Engineer: The target is a heavy metal-binding domain-containing protein from Pseudomonadota. The site poses a mixed chemical problem: a strand edge needs backbone hydrogen bonds, while greasy side chains sit among charged glutamates.

Target sequence: MNIITADTLPNNMRIKEIHGIIETTYPIEISKKGFIRGLVERNKNEHQEAYDNFVNSAKELGNGNTIYGVKISTAIGSFSNGTYLYITYYGTIATTEIIE

Starting minibinder, 79 residues: EERRRLYRLFLLSKRDRPSILTASMTESELDAFARRLADARVLIVRVEELEGGPLGRPSAPSEEAFEAALEEARRRRAR

Modelled complex:
Amino acid sequence: MNIITADTLPNNMRIKEIHGIIETTYPIEISKKGFIRGLVERNKNEHQEAYDNFVNSAKELGNGNTIYGVKISTAIGSFSNGTYLYITYYGTIATTEIIE
Amino acid sequence: EERRRLYRLFLLSKRDRPSILTASMTESELDAFARRLADARVLIVRVEELEGGPLGRPSAPSEEAFEAALEEARRRRAR
Repeated sequence: MNIITADTLPNNMRIKEIHGIIETTYPIEISKKGFIRGLVERNKNEHQEAYDNFVNSAKELGNGNTIYGVKISTAIGSFSNGTYLYITYYGTIATTEIIE
Repeated sequence: EERRRLYRLFLLSKRDRPSILTASMTESELDAFARRLADARVLIVRVEELEGGPLGRPSAPSEEAFEAALEEARRRRAR
């Protein structure tokens, strides 16, 4: 799976088909109590988890080999059942090929 | 002749946190994807078909649907 943050592809790659948006939102429950270091370490690991969830979801979807224009968004939400950090990755899934 | 539609899936992994996936899929792709998720023991809690084209940014998920998915996850973890 090719993951490209740029809105355009490398010169050695072209689009065969665009399949549409893929977006994943990964909620992280914020602990009631935590040491400052614990919060920093938690956020670091959870960004990796959110990224892995995005890439793996694209792989499981299986309709493309590339995601380009990838962006990330985060938010904090408070609900009756807890406080959550939302990590969203989104981009355009496509089938690309290498130009020889 | 299958058209791509915009689907939102509310997912719950066996021991993982809930997540939301929004993607453009044909019905055949959705069915195949659902089978792969089942093989990986990922529960589909809810499926919504959204308005909009496959390239447009979808509206935010409803808080009610998301809170329900989170509540289900919490219920499964509680003994």

Analyst: The binder's second strand pairs with target Ile21, Glu23 and Thr25, with a helix on either side. All structures and binding outcomes here are computed, not measured.

Engineer: I need a binder at least as good as the running best, initially the starting design. Does T22W, R57L and E67R clear that bar?

Analyst: No, it is predicted to fall far short. Binder Thr22 pairs with target Glu23, Arg57 salt-bridges that glutamate, and Glu67 rests on target Phe79. The variant has no reliable pose, so no single mutation can be blamed.

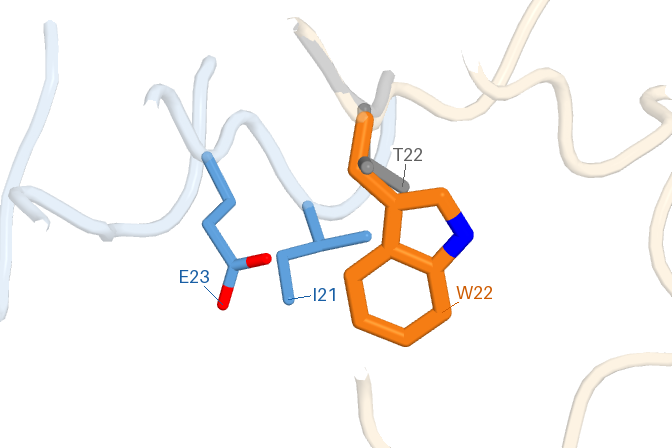
T22W near target Ile21 and Glu23, with the old side chain gray, the new one orange and target residues blue. Throughout, dashed lines are the polar contacts of just the one model drawn; the description keeps to bonds found in a majority of the models.

Engineer: Do R8P, P18L and F66Q strengthen or weaken binding?

Analyst: They are predicted to weaken it greatly, leaving the pose uncertain. Originally, binder Arg8 salt-bridges target Glu23, while Pro18 and Phe66 cover target Pro27. Proline may disrupt the first strand, and glutamine is a poor substitute for a packed ring.

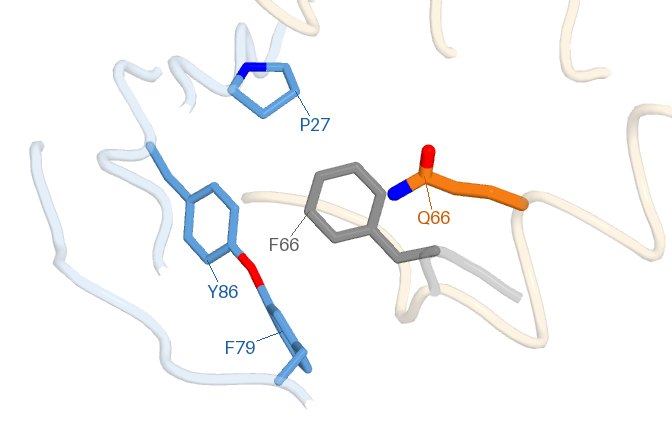
F66Q overlaid on the earlier pose, near target Pro27, Phe79 and Tyr86.

Engineer: Do E29Q, L43A and E71A give the target a stronger partner?

Analyst: No, an equivalent one is predicted. Binder position 29 grazes target Asn63 either way, position 43 makes no lasting contact, and Ala71 gives up only a faint touch on target Asn81.

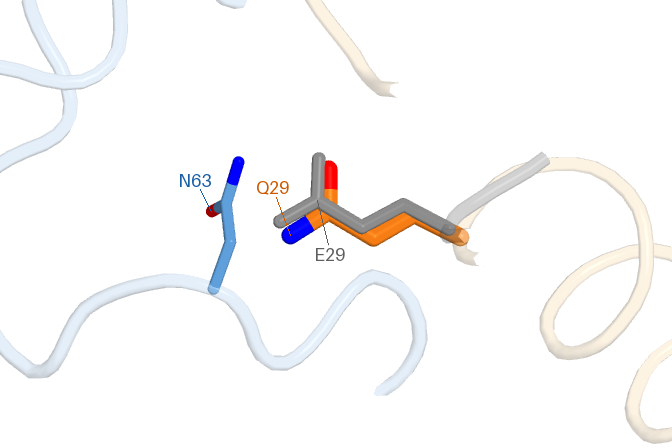
E29Q beside target Asn63.

Engineer: Does F33L clear the bar?

Analyst: Yes, it is predicted to surpass it and becomes the running best. In the first helix, Leu33 lies against target Glu60 and Leu61 as phenylalanine did, and binder Leu21 now reaches target Ser57. The smaller side chain may let the surfaces settle together.

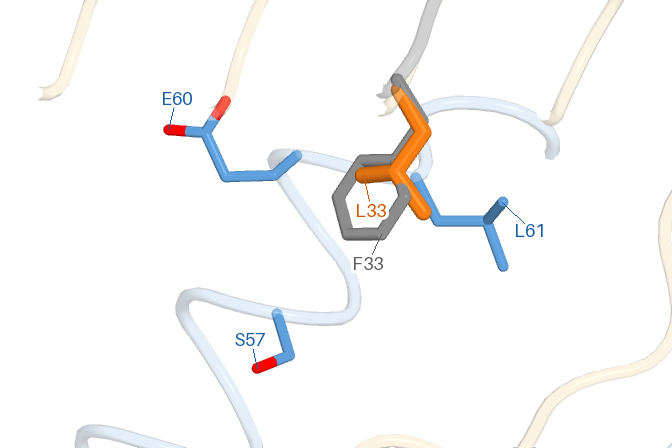
F33L with target Ser57, Glu60 and Leu61.

Engineer: Do L6V, T22S, S24A and L55F strengthen or weaken binding?

Analyst: They are predicted to strengthen it, and all four carry forward. Binder Val6 and Phe55 turn glancing contacts into packing, on target Ile21 and on Ile18 and Gly20 respectively. Ser22 and Ala24 keep the strand pairing, and Ala24 also nestles against Gly20. Better nonpolar coverage is a plausible cause, though the credit is shared.

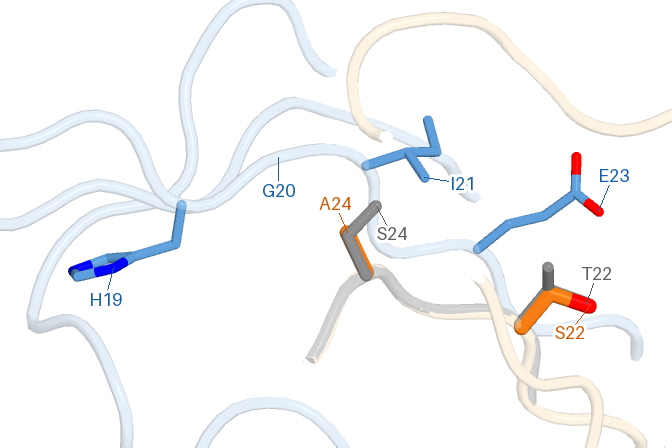
S24A and T22S along target His19, Gly20, Ile21 and Glu23.

Engineer: Do R17K, P18Y, M25F and F55L make a stronger partner?

Analyst: No, a much weaker one in the prediction. Binder Lys17 loses arginine's hydrogen bond to target Tyr26 and salt bridge to Glu49. Tyr18 only brushes target Pro27, and Leu55 releases target Ile18 and Gly20, although Phe25 still meets target Leu61. These losses probably add up.

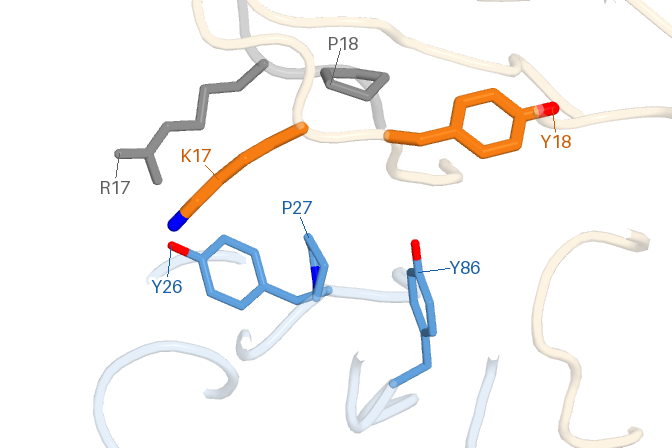
R17K and P18Y near target Tyr26, Pro27 and Tyr86, with the old binder overlaid on the new pose.

Engineer: Does V6A clear the bar?

Analyst: No, it is predicted to fall short. On the binder's first strand, valine reaches target Ile21 and alanine does not. Alanine also favors strands less, which may contribute.

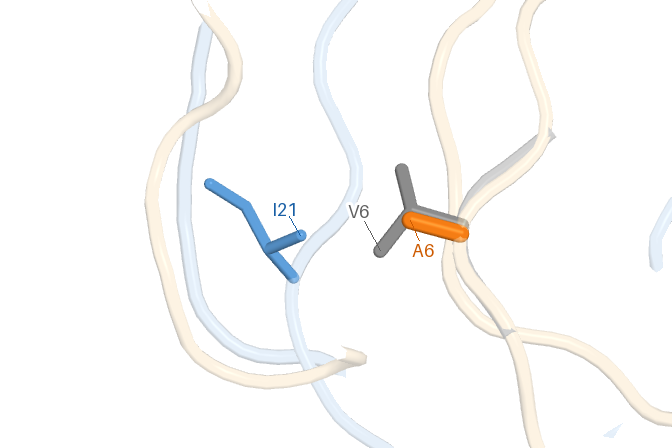
V6A beside target Ile21.

Engineer: Does E71D strengthen or weaken binding?

Analyst: Neither; predicted binding stays about the same, so Glu71 stays. From the binder's second helix, either acid merely skims target Asn81.

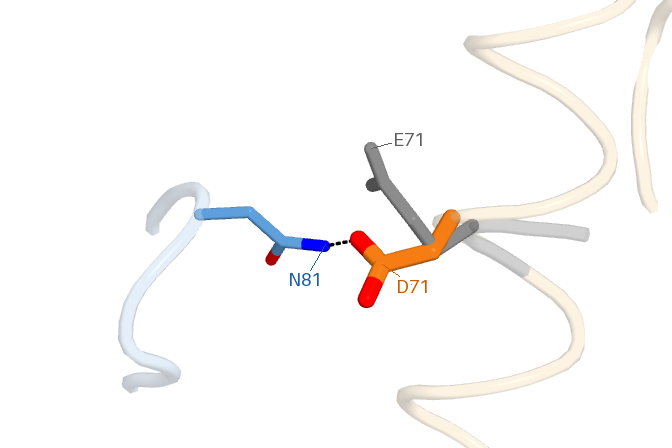
E71D beside target Asn81.

Engineer: Do L21I, R57H, E67R and E71G make a stronger partner?

Analyst: No, a far weaker one is predicted. Binder Ile21 loses leucine's contact with target Ile22, His57 lacks the salt bridge to target Glu23, and Arg67 drops glutamate's hydrogen bonds to target Ser80. Gly71 may also loosen the helix. Their separate costs are unknown.

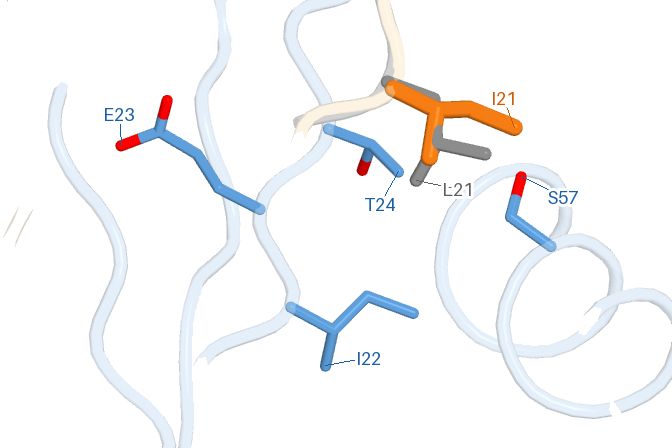
L21I among target Ile22, Glu23, Thr24 and Ser57.

Engineer: Does the variant with L21K, P54I and R74F clear the bar?

Analyst: No, it is predicted to miss by a wide margin. Binder Lys21 gains a salt bridge to target Glu60 but abandons target Ile22 and Thr24, perhaps a poor trade for nonpolar packing. Ile54 keeps its backbone bond to target Ile21, while Phe74 loses arginine's hydrogen bond to target Tyr84.

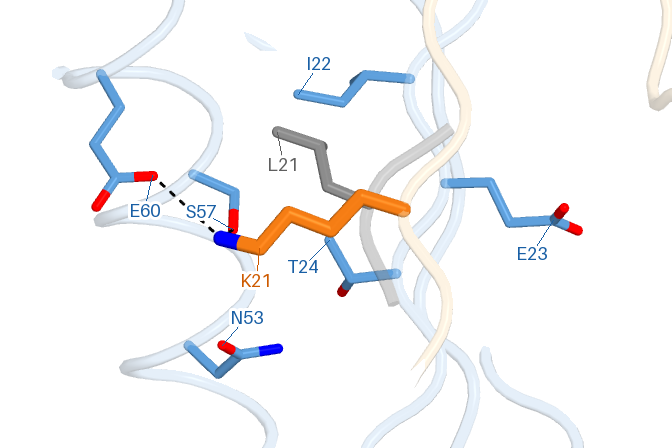
L21K among target Ile22, Thr24, Ser57 and Glu60.

Engineer: Do R8F, R36D and L37V strengthen or weaken binding?

Analyst: They are predicted to weaken it sharply, with no dependable pose. Binder Arg8 and Leu37 barely engage the target, but Arg36 hydrogen-bonds to the backbone of target Glu60 and Leu61. Aspartate cannot donate those bonds and may repel Glu60, making it a suspect.

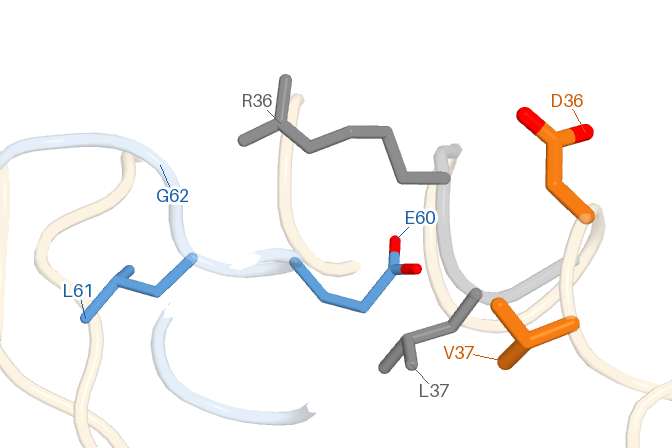
R36D and L37V overlaid on the earlier pose, near target Glu60, Leu61 and Gly62.

Engineer: Do G53D, E71D and R79Q make a stronger partner?

Analyst: Yes, a stronger one is predicted, and it becomes the running best. Binder Asp71 now hydrogen-bonds to target Asn81, while loop positions 53 and 79 stay clear of the target. E71D alone was neutral, and binder Val6 and Arg17 each lose a contact, so the new bond is an incomplete explanation.

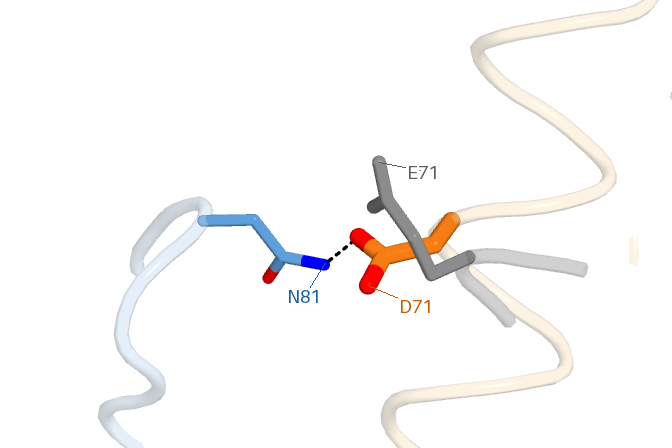
E71D next to target Asn81.

Engineer: Does A24V clear the bar?

Analyst: No, it falls short in the prediction. Binder Val24 keeps the contacts with target Gly20 and Ile21 and adds a backbone bond to target Asn63, but binder Arg4 loses target His19. The branched side chain may crowd this end of the strand.

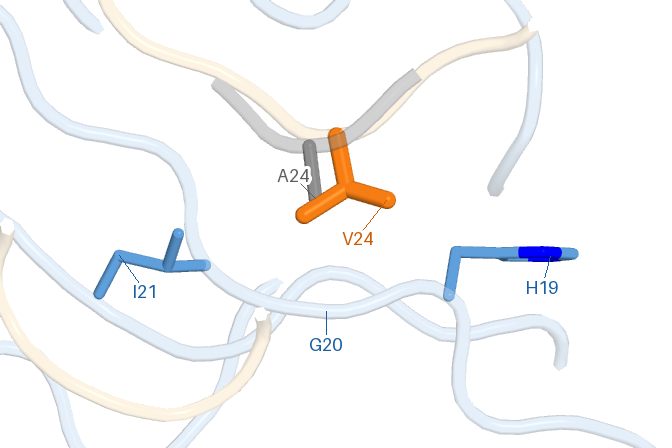
A24V against target His19, Gly20 and Ile21.

Engineer: Do I20V, S22T and L33V strengthen or weaken binding?

Analyst: They are predicted to weaken it. Binder positions 20 and 22 remain paired with target Thr25 and Glu23. However, Val33 reaches target Leu61 but no longer Glu60, and binder Leu21 loses target Thr24. Valine may be too short at 33, though this round doesn't isolate it.

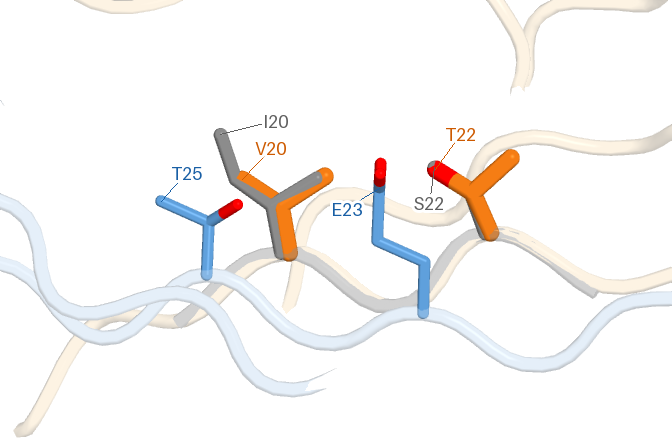
I20V and S22T opposite target Glu23 and Thr25.

Engineer: Do M25F, P58R and E67Y make a stronger partner?

Analyst: No, a far weaker one is predicted, without a trustworthy pose. Beforehand, binder Met25 touches target Leu61, Pro58 touches target Glu23, and Glu67 engages target Phe79 and Ser80. All three replacements are bulkier, so crowding is possible.

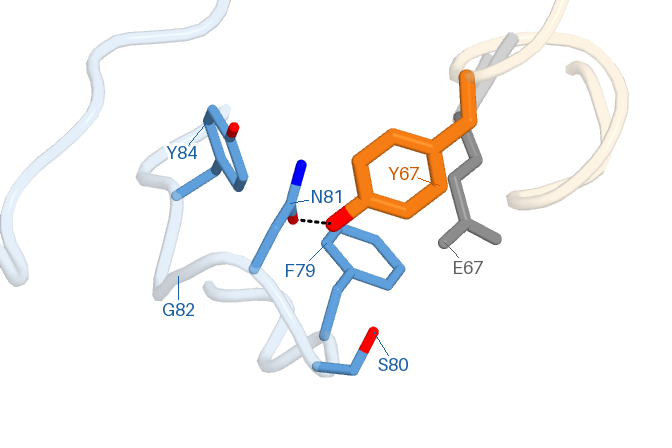
E67Y near target Phe79, Ser80, Asn81 and Tyr84.

Engineer: Does the variant with P18D, E67D and R74Q clear the bar?

Analyst: No, it is predicted to fall short. Binder Asp18 barely meets target Pro27, Asp67 loses the bonds to target Ser80, and Gln74 loses the bond to target Tyr84. Binder Leu70 also leaves Pro27 and Tyr84, suggesting that the second helix loosens its grip.

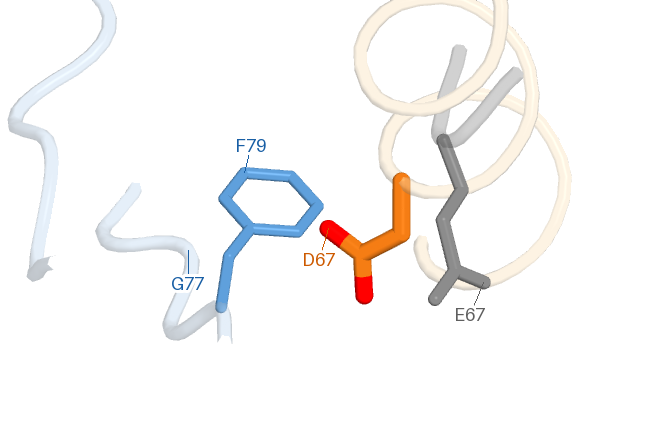
E67D near target Gly77 and Phe79, with the old binder overlaid on the new pose.

Engineer: Does E29Q alone strengthen or weaken binding?

Analyst: Neither; predicted binding is about level. Binder Glu29 hydrogen-bonds to target Asn63 and glutamine only grazes it, so that bond appears dispensable. The running best stands.

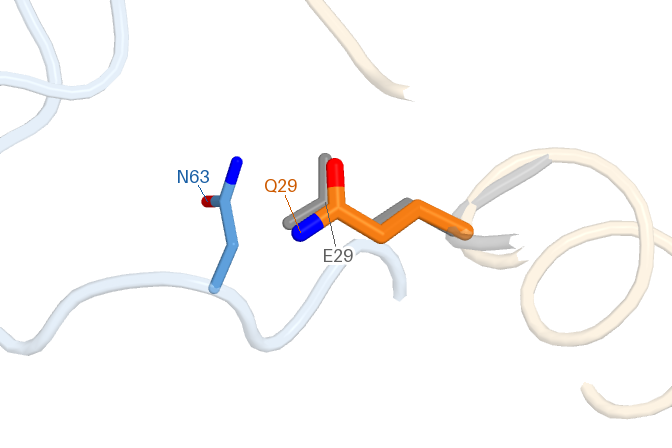
E29Q next to target Asn63.

Engineer: Do D16G, G56V and A69L make a stronger partner?

Analyst: Yes, a stronger one is predicted, and all three carry forward. Binder positions 16 and 69 have no lasting target contact, and 56 only brushes target Ile21 before and after. Binder Arg17 regains its bond to target Tyr26, but the contacts don't clearly explain the gain.

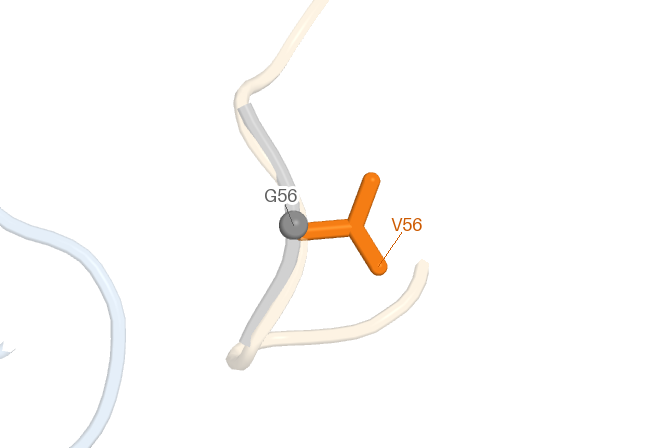
G56V, with no target residue close enough to draw.

Engineer: Does the variant with R3P, S22T and A24S clear the bar?

Analyst: Yes, it is predicted to match the running best, which stays. Binder position 3 remains off the interface, Thr22 and Ser24 keep the pairing, and Ser24 adds a hydrogen bond to target Ile21's backbone. Restoring these two starting residues suggests that neither T22S nor S24A is essential.

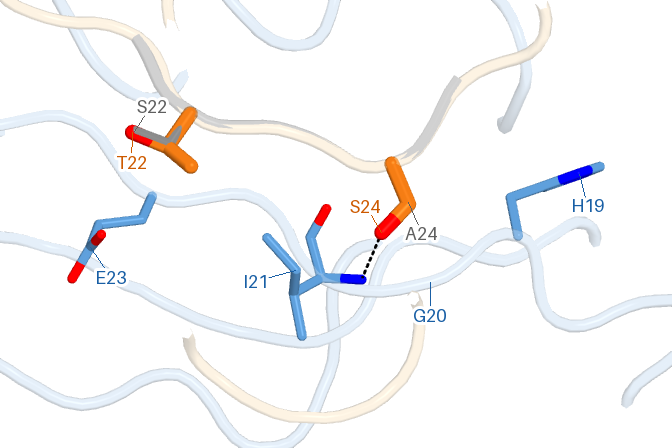
A24S and S22T along target His19, Gly20, Ile21 and Glu23.

Engineer: Which design is best overall?

Analyst: The one formed by adding D16G, G56V and A69L, which also carries L6V, T22S, S24A, F33L, G53D, L55F, E71D and R79Q. It has a confidently modelled interface and is predicted to bind far better than the start.

Final sequence: EERRRVYRLFLLSKRGRPSILSAAMTESELDALARRLADARVLIVRVEELEGDPFVRPSAPSEEAFEALLDEARRRRAQ

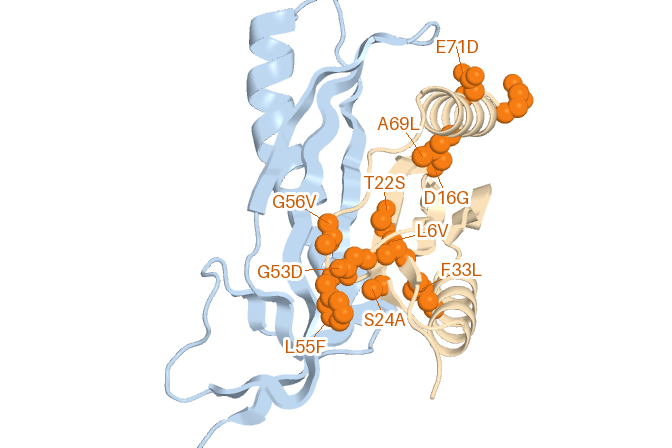
The final complex, with the target pale blue, the binder pale orange and side chains that differ from the start as orange spheres.

Engineer: What does this target want from a binder?

Analyst: The predictions favor a strand paired to target Ile21, Glu23 and Thr25 through binder positions 24, 22 and 20, with small side chains at 22 and 24. Nonpolar packing surrounds it: binder Leu21 on target Ile22, Leu33 on Glu60 and Leu61, Phe55 on Ile18 and Gly20, and Pro18, Phe66 and Leu70 around Pro27.

They also favor keeping the polar partners: binder Arg36 at the backbone of target Glu60 and Leu61, Arg57 at Glu23, Arg17 at Tyr26, and Glu67 at Ser80.

Single mutations argue against alanine at binder position 6 and valine at 24, and for leucine over phenylalanine at 33. Evidence from grouped mutations is less certain, but discourages great bulk at 22, charge at 21, an acid at 36, and replacing Pro18 or Glu67.